Substitutions in an antibody against an Exiguobacterium spore coat protein

The target is a spore coat protein from Exiguobacterium: MAKNKLAIHEVLEIHEMLTLKQAGLVKGYVSEPLIKDDKLKKIARKHLKNTEQAVSELKQLLPNKA

The starting antibody Fv, numbered sequentially along each chain: VH: QVQLQESGPGLVKPSETLSLTCTVSGGSGSGLYNFRGWIRQPPGKGLEWIGSILDFDVAFYNPSLKSRVTISVDTSKNQFSLKMNSMTAADTAVYYCARETVFRPGYSGRLTGLIPEYWGQGTLVTVSS VL: QSALTQPPSVSGAPGQRVAISCTGSSANIGGGNYVHWYQQLPRTAPKLLIYGNSKRESGVPDRFSGSQSGTSASLVITGLQPEDEADYFCQSYDDTDDVEVFGTGTKVTVL

Co-folded model of the target and the binder:
């Protein structure tokens, strides 16, 4: 069973995606409590959950954990 | 503006572990790419990359050194460290820490890097009995 | 271990042009792998001059230029100045060995 190795430039693309998504999570965690409209709040919470899952999946792809 | 400074012992006995720390100061802050690397230069010779640590606990090491090298980060102190086990006379060199970056060439090119952009002044490590 | 090949030395008089070659392979120059250049003045740390084959780092004079063709790269210094006397290293990433690889270094002497 051979495992494909990500090239360094692919790792850098994952890193860029992670950086942007984590910045989005920080902004979402700060802004979500400020939302008063119930429908918008529900959409924001779903978006945060999906983004958290994407971050977890992207981290699992990263090689060479320190 | 960004300044890096290596610290640690200048003399290490054969078979012992080298431990160096790099302190980062004066940075322009939270650029997207604030990676940390170690590079060494034996006296009168060329440069050899040791390894780099990215965000999210990702580290890359020179395959020829990987079995005995660990790079770690202490963000609370703006520091990162190198540990290298089983030192020999061949490891005598000036050790540099560096802050590394990447860039995307053109509009949609693939990221190119890692690029040691800012370097410390270097510290000589001699391996001798 | 893996290294990019550079001439050991080049020389020129003030005002002249010198060129430094950096020769690699398809694993490390071209095909998505870019070349970066460093100046190392005597008894100092390297300083980034050129990245991405041809882009100058901030503060680097325009008499320094870089280019890449095939599996080789070149650093050109025009209008050579006494302060340009230094060692120059190229650097890239090697896809086969998964290593940041430096050139063997070139000493530039200003006559």
């Amino acid at each position: 069973m051979a495992k494909n190795k990500l090239a360094i430039h692919e790792v850098l693309e994952i890193h860029e995606m992670l950086t942007l998504k984590q910045a989005g999570l920080v902004k979402g965690y700060v802004s979500e409590p400020l939302i008063k409209d119930d429908k918008l709040k529900k959409i924001a919470r779903k978006h945060l959950k999906n983004t958290e899952q994407a971050v977890s999946e992207l981290k699992q792809l990263l090689p060479n954990k320190a | 503006q960004v300044q890096l400074q290596e610290s640690g012992p200048g003399l290490v006995k054969p078979s012992e572990t080298l431990s160096l720390t790099c302190t980062v100061s004066g940075g322009s802050g939270s650029g997207l790419y604030n990676f940390r690397g170690w590079i060494r230069q034996p006296p009168g010779k060329g440069l050899e990359w040791i390894g780099s640590i990215l965000d999210f606990d990702v580290a890359f090491y020179n395959p020829s050194l990987k079995s005995r090298v660990t790079i770690s980060v202490d963000t609370s102190k703006n520091q990162f460290s190198l540990k290298m086990n089983s030192m020999t006379a061949a490891d005598t060199a000036v050790y540099y820490c560096a802050r590394e970056t990447v860039f995307r060439p053109g509009y949609s090119g693939r990221l190119t890097g890692l690029i040691p952009e800012y370097w410390g002044q270097g510290t000589l490590v001699t391996v001798s009995s | 271990q893996s290294a990019l090949t550079q001439p050991p030395s080049v020389s020129g008089a003030p005002g002249q042009r010198v060129a430094i070659s950096c020769t690699g392979s398809s694993a490390n120059i071209g095909g998505g792998n870019y070349v970066h250049w460093y100046q190392q003045l005597p008894r100092t740390a390297p300083k980034l001059l050129i990245y991405g084959n041809s882009k100058r780092e901030s503060g680097v004079p325009d008499r320094f230029s870089g280019s890449q063709s095939g599996t080789s790269a070149s650093l050109v210094i025009t209008g050579l100045q006494p302060e340009d006397e230094a060692d120059y290293f190229c650097q890239s990433y090697d896809d086969t060995d998964d290593v940041e690889v430096f050139g063997t270094g070139t000493k530039v002497t200003v006559l």

All structures and binding effects here are computed predictions, not measurements.

Q: VH Gly113Pro changes a residue with no steady target contact, and VL Tyr93Trp one that rests on target Ile8. Where does this mutant land relative to the starting design?

A: Above it in predicted binding, so it becomes the baseline. VL Trp93 still meets Ile8, VH Pro113 makes no steady contact, and VH Leu32 gains target Glu16. A broader ring or a stiffer loop could explain the gain.

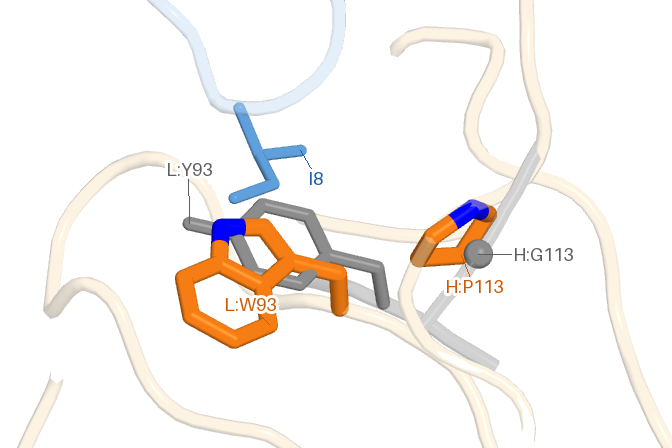
VL Tyr93Trp and VH Gly113Pro with target Ile8, showing old side chains in gray, new ones in orange and the target in blue. Throughout, dashed lines are the polar contacts of just the one model drawn; some don't hold up in repeat predictions, and the text doesn't count them.

Q: VH Phe56 lies against target His15, Leu18, Gln22 and Leu62, while VL Asp98 forms a salt bridge with target Lys5. Is VH Phe56Asp with VL Asp98Asn a stronger binder, a weaker one, or unchanged?

A: Much weaker, by prediction, with no reliable pose. Putting a charge on a partly hydrophobic patch and neutralizing a salt bridge are both plausible costs.

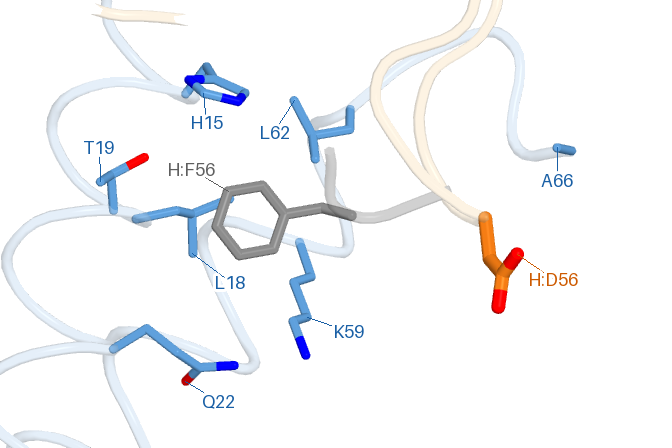
VH Phe56Asp laid onto the earlier pose, near target His15, Leu18, Gln22 and Leu62.

Q: VH Asp55 hydrogen-bonds to target His15, and VL Asp95 has a backbone hydrogen bond with target Lys5. Do VH Asp55Ile and VL Asp95Lys weaken binding?

A: Yes, the model says they do. Ile55 touches His15 without bonding, Lys95 loses contact, and VH Phe56 slips off target His15 and Gln22. The lost bonds may matter, as may placing one lysine near another.

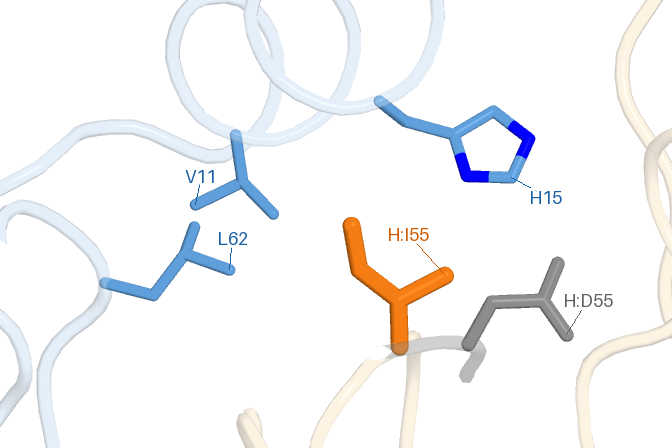
VH Asp55Ile with target Val11, His15 and Leu62.

Q: VH Tyr33 sits against target His15, and VH Phe60 covers target Ile8 and Val11. Is binding preserved with VH Tyr33Phe and Phe60Asn?

A: No, predicted binding is reduced. Phe33 shifts to target Glu16, and Asn60 only grazes target Ile8 and Asn64. A small polar amide is probably a poor cover for that hydrophobic surface.

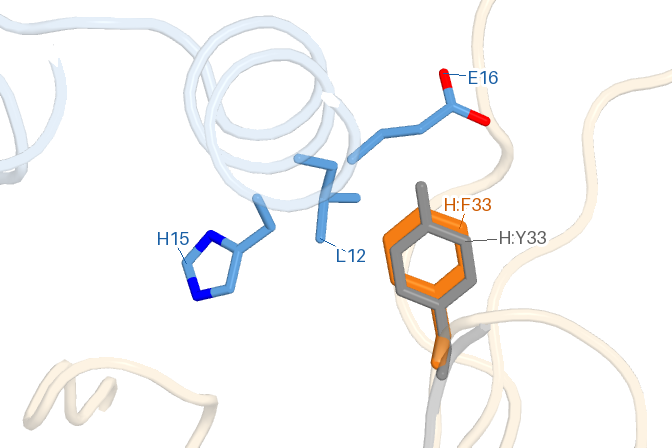
VH Tyr33Phe with target Leu12, His15 and Glu16.

Q: VH Tyr33Leu and Asp55Lys replace two neighbors of target His15, the second hydrogen-bonded to it. Would dropping this mutant mean missing a better binder?

A: Yes, it is predicted to bind better and becomes the baseline. Leu33 touches target His15 and Glu16, Lys55 makes a backbone hydrogen bond with His15, and VH Leu54 and Val58 also close in on it. That snugger fit may outweigh the lost salt bridge from VL Asp98 to target Lys5.

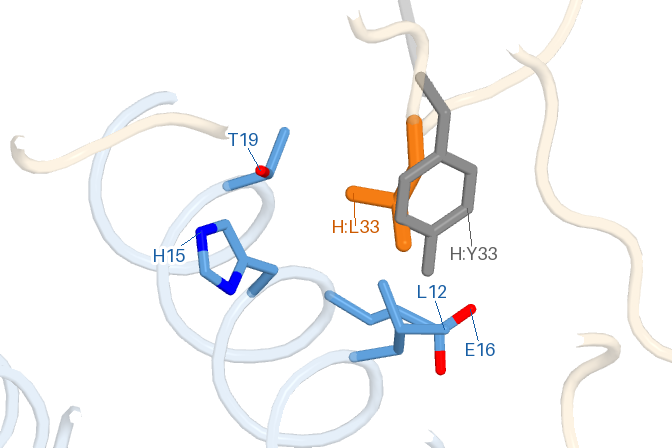
VH Tyr33Leu with target Leu12, His15, Glu16 and Thr19.

Q: VH Phe56 now spans target His15, Leu18, Gln22, Lys59 and Leu62, and VH Leu111 rests on target Leu12 and Glu13. Where does VH Phe56Tyr with Leu111Trp land relative to the baseline?

A: Far below it in the prediction, and without a dependable pose. Both side chains grow, so crowding is possible, but there are no contacts to confirm it.

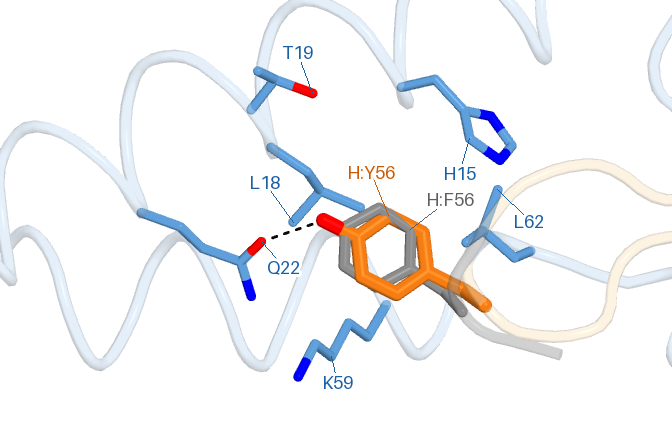
VH Phe56Tyr with target His15, Leu18, Gln22, Lys59 and Leu62.

Q: VH Phe60Tyr adds a hydroxyl to the ring on target Ile8 and Val11, and VH Thr112Gln replaces a residue that brushes target Leu12. Stronger, weaker or no change?

A: Stronger, as modelled, and both substitutions join the baseline. Tyr60 keeps Ile8 but not Val11, Gln112 has no steady contact, and VH Leu114 now reaches Ile8. Fuller enclosure of that isoleucine may be the benefit, though neither substitution can be credited alone.

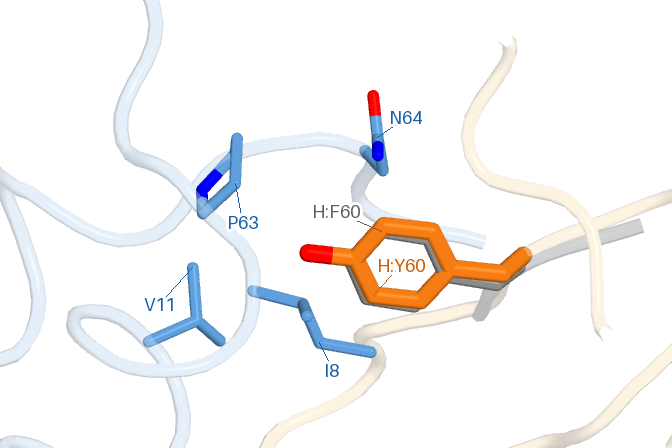
VH Phe60Tyr with target Ile8, Val11, Pro63 and Asn64.

Q: VH Phe35 contacts target Leu12 and His15, while VH Ala59 pairs backbone to backbone with target Asn64. Do VH Phe35Tyr and Ala59Phe weaken binding?

A: Yes, according to the prediction. Phe59 keeps its backbone bond and adds target Ala66, but Tyr35 loses His15, and VH Leu33 loses target His15 and Glu16. The extra bulk may push that loop off the helix.

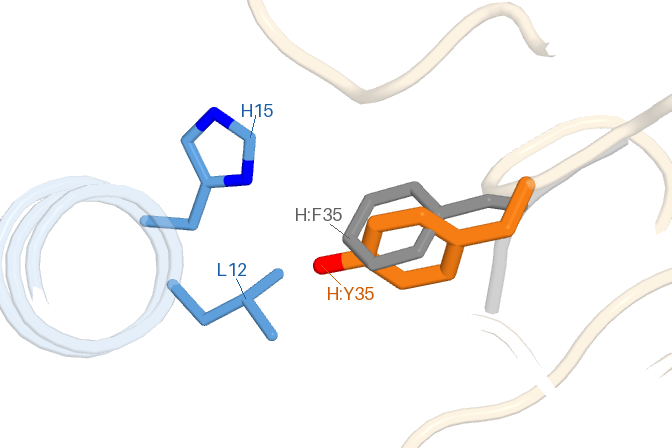
VH Phe35Tyr with target Leu12 and His15.

Q: VH Phe35Leu removes the ring against target Leu12 and His15, and VH Arg110Lys alters a contact with target His9. Is binding preserved?

A: No, it is expected to fall. Lys110 still meets His9, but Leu35 hardly reaches Leu12, and VH Leu32 and Leu33 each lose a contact. Leucine seems too small to fill the ring's place.

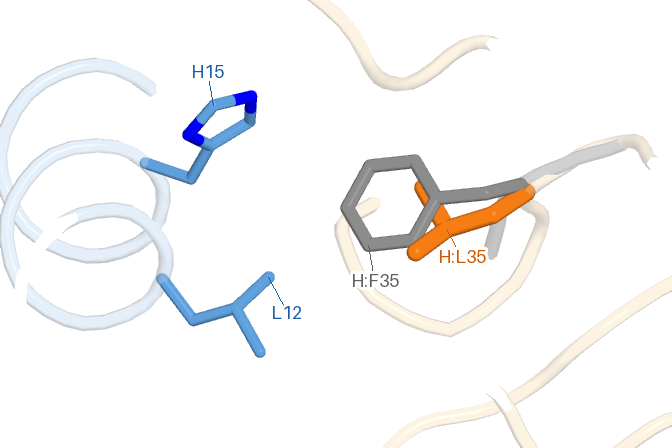
VH Phe35Leu with target Leu12 and His15.

Q: VH Leu54 leans on target His15, and VL Trp93 on target Ile8. Would skipping VH Leu54Val with VL Trp93Pro mean missing a better binder?

A: No, predicted binding declines sharply and no credible pose emerges. Valine has less reach, and proline removes a ring while constraining the backbone, so either could be responsible.

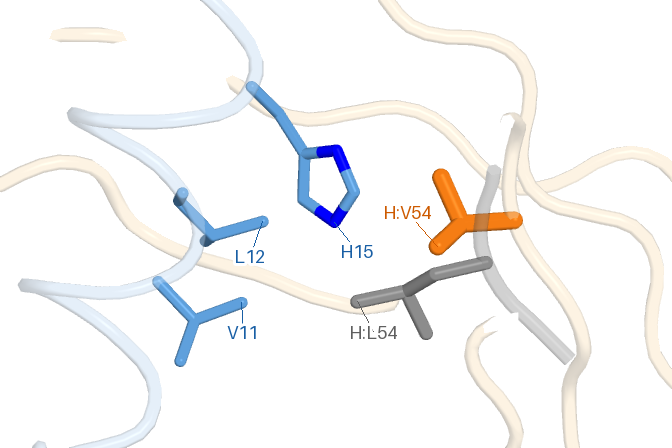
VH Leu54Val with target Val11, Leu12 and His15.

Q: VH Phe56Gln replaces the ring lying between target His15 and Leu62, and VH Val102Ile enlarges a contact with target Leu12. Where does this mutant land?

A: Far below the baseline, in a shifted predicted pose. Ile102 retains Leu12, but Gln56 finds no steady partner, and VH Asp57 loses its backbone bond to target Ala66. This suggests that the ring helps hold its whole loop in place.

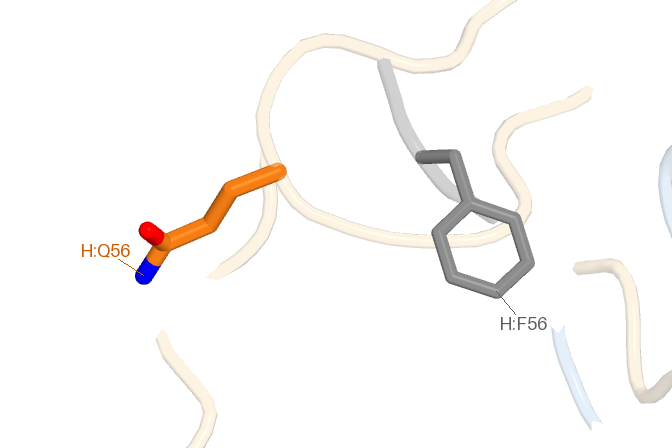
VH Phe56Gln, with the old binder laid onto the new pose and no target residue close enough to draw.

Q: VH Leu114 touches target Ile8, and VL Asp98 is again salt-bridged to target Lys5. Is VH Leu114Lys with VL Asp98Glu stronger, weaker or unchanged?

A: Much weaker in the model. Glu98 keeps the salt bridge, whereas Lys114 leaves Ile8. Trading a hydrophobic contact for a charge is the likelier cause.

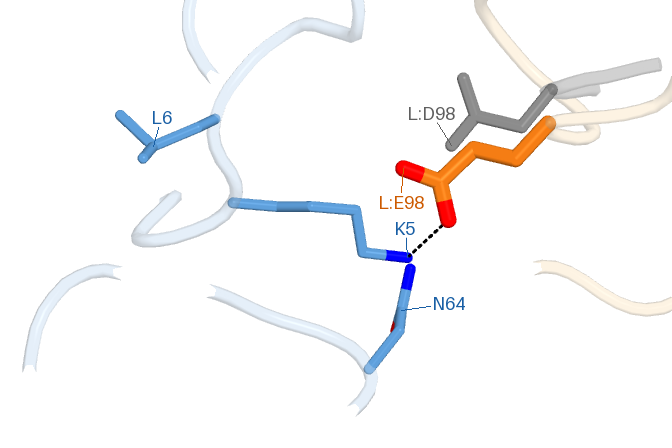
VL Asp98Glu with target Lys5, Leu6 and Asn64.

Q: VH Phe56Leu puts an aliphatic side chain on the patch around target Leu18, and VH Arg110Gly removes the one on target His9. Do they weaken binding?

A: Yes, by a large predicted margin. Leu56 holds target Lys59 and Leu62 but loses His15, Leu18 and Gln22, and Gly110 only skims target Glu13. New hydrogen bonds elsewhere apparently cannot make up for the lost surface.

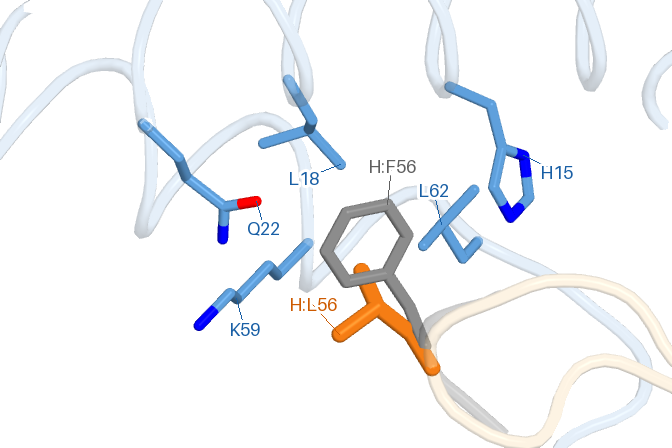
VH Phe56Leu with target His15, Leu18, Gln22, Lys59 and Leu62.

Q: VH Val58 fits against target His15 and Leu62, and VL Trp93 against target Ile8. Is binding preserved with VH Val58Tyr and VL Trp93Thr?

A: No, it is predicted to drop steeply, leaving no trustworthy pose. Tyrosine may overfill its space, or threonine may leave Ile8 poorly covered.

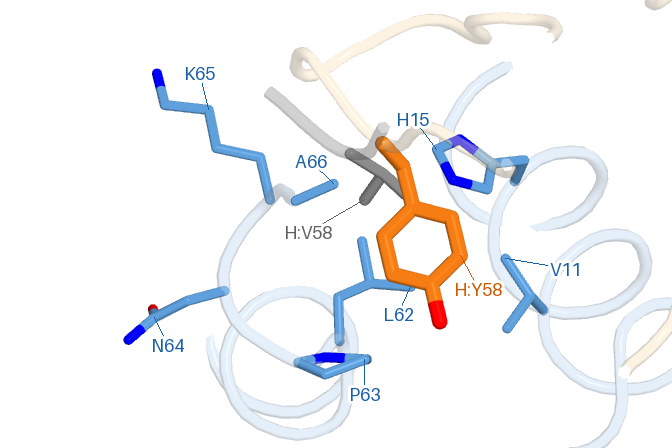
VH Val58Tyr with target Val11, His15, Leu62 and Pro63 to Ala66.

Q: VH Phe56Tyr and Leu111Trp return, now on the baseline carrying VH Tyr60 and Gln112. The old residues touch the target's Leu18 patch and its Leu12 and Glu13, respectively. Would dropping this mutant mean missing a better binder?

A: No, computed binding declines, though this time there is a pose. Tyr56 keeps the ring's contacts and hydrogen-bonds to target Thr19 and Gln22, while Trp111 adds target His9 and Glu16. VH Leu32 and Leu33 lose target Leu20 and Glu16, but the contacts do not clearly explain the decline.

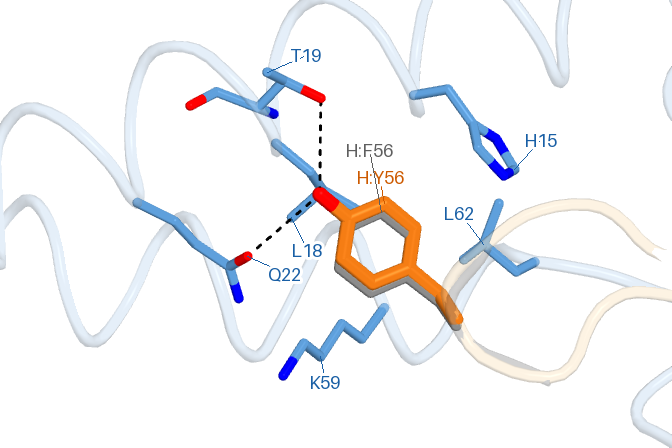
VH Phe56Tyr with target His15, Leu18, Thr19, Gln22, Lys59 and Leu62.

Q: VH Arg110 lies on target His9, and VH Pro113 now touches target Ile8. Where does VH Arg110Thr with Pro113Ile land?

A: Below the baseline, as predicted here. Thr110 has no steady contact, Ile113 just grazes target Leu12, and VH Leu114 lets go of Ile8. Threonine may be too short, and proline may have been shaping the loop.

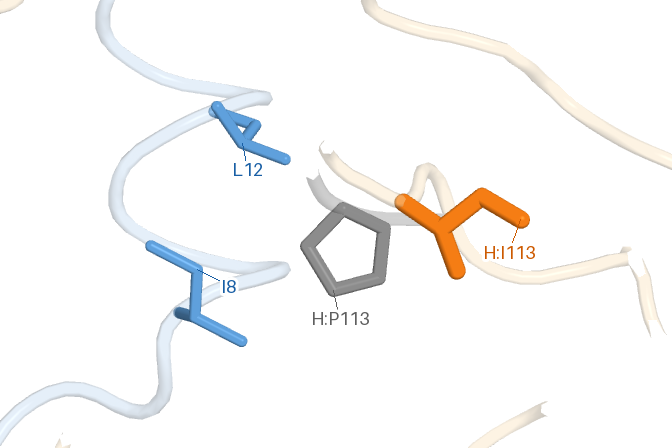
VH Pro113Ile with target Ile8 and Leu12.

Q: VH Lys55 touches target His15 and has a backbone hydrogen bond with it, while VH Phe56 covers the neighboring patch. Is VH Lys55Ser with Phe56Tyr stronger, weaker or unchanged?

A: Much weaker, the model predicts. Neither new residue holds a steady contact, and VH Asp57 and Val58 lose target Ala66 and Leu62. Since Tyr56 can occupy this patch in another mutant, the combination may be what dislodges the loop.

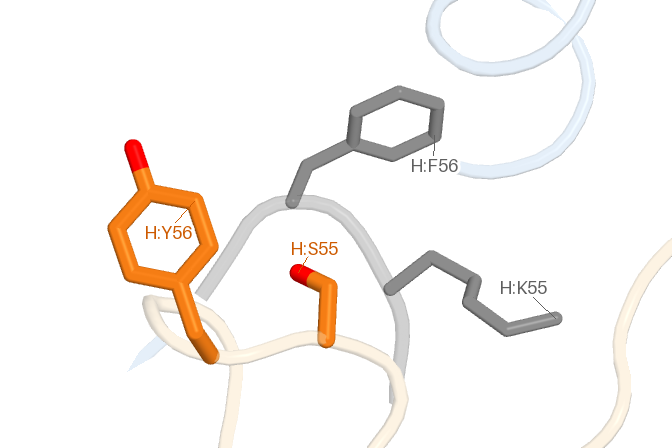
VH Lys55Ser and Phe56Tyr, with the old binder laid onto the new pose and no target residue close enough to draw.

The best design carries VH Tyr33Leu, Asp55Lys, Phe60Tyr, Thr112Gln and Gly113Pro, plus VL Tyr93Trp. Its predicted binding is far better than the start's, and its modelled interface is moderately confident.

Its sequence is: VH: QVQLQESGPGLVKPSETLSLTCTVSGGSGSGLLNFRGWIRQPPGKGLEWIGSILKFDVAYYNPSLKSRVTISVDTSKNQFSLKMNSMTAADTAVYYCARETVFRPGYSGRLQPLIPEYWGQGTLVTVSS VL: QSALTQPPSVSGAPGQRVAISCTGSSANIGGGNYVHWYQQLPRTAPKLLIYGNSKRESGVPDRFSGSQSGTSASLVITGLQPEDEADYFCQSWDDTDDVEVFGTGTKVTVL

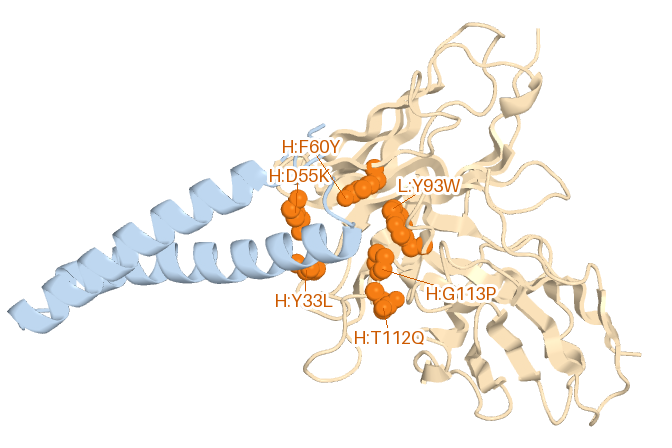
The final complex, with the target pale blue, the binder pale orange and the changed side chains as orange spheres.

What does this target want? Substitutions came in pairs, so single-position lessons are inferences. The predictions favor hydrophobic cover along the target helix. Target Ile8 takes rings at VH 60 and VL 93, backed by VH Pro113 and Leu114. Target Leu12 and His15 suit phenylalanine at VH 35, with aliphatic residues at VH 33, 54, 58, 102 and 111 and lysine at VH 55. The patch around target Leu18 and Leu62 favors VH Phe56, as every mutant replacing it is predicted to bind worse.

The favored design also keeps a long VH Arg110 on target His9, salt bridges from VH Arg104 to target Glu13 and Glu16 and from VL Asp98 to target Lys5, and backbone bonds from VH Asp57 and Ala59 to the target's tail. The predictions disfavor shrinking the aromatic contacts, putting charged or small polar side chains on hydrophobic patches, and adding bulk at VH 35, 58 or 111.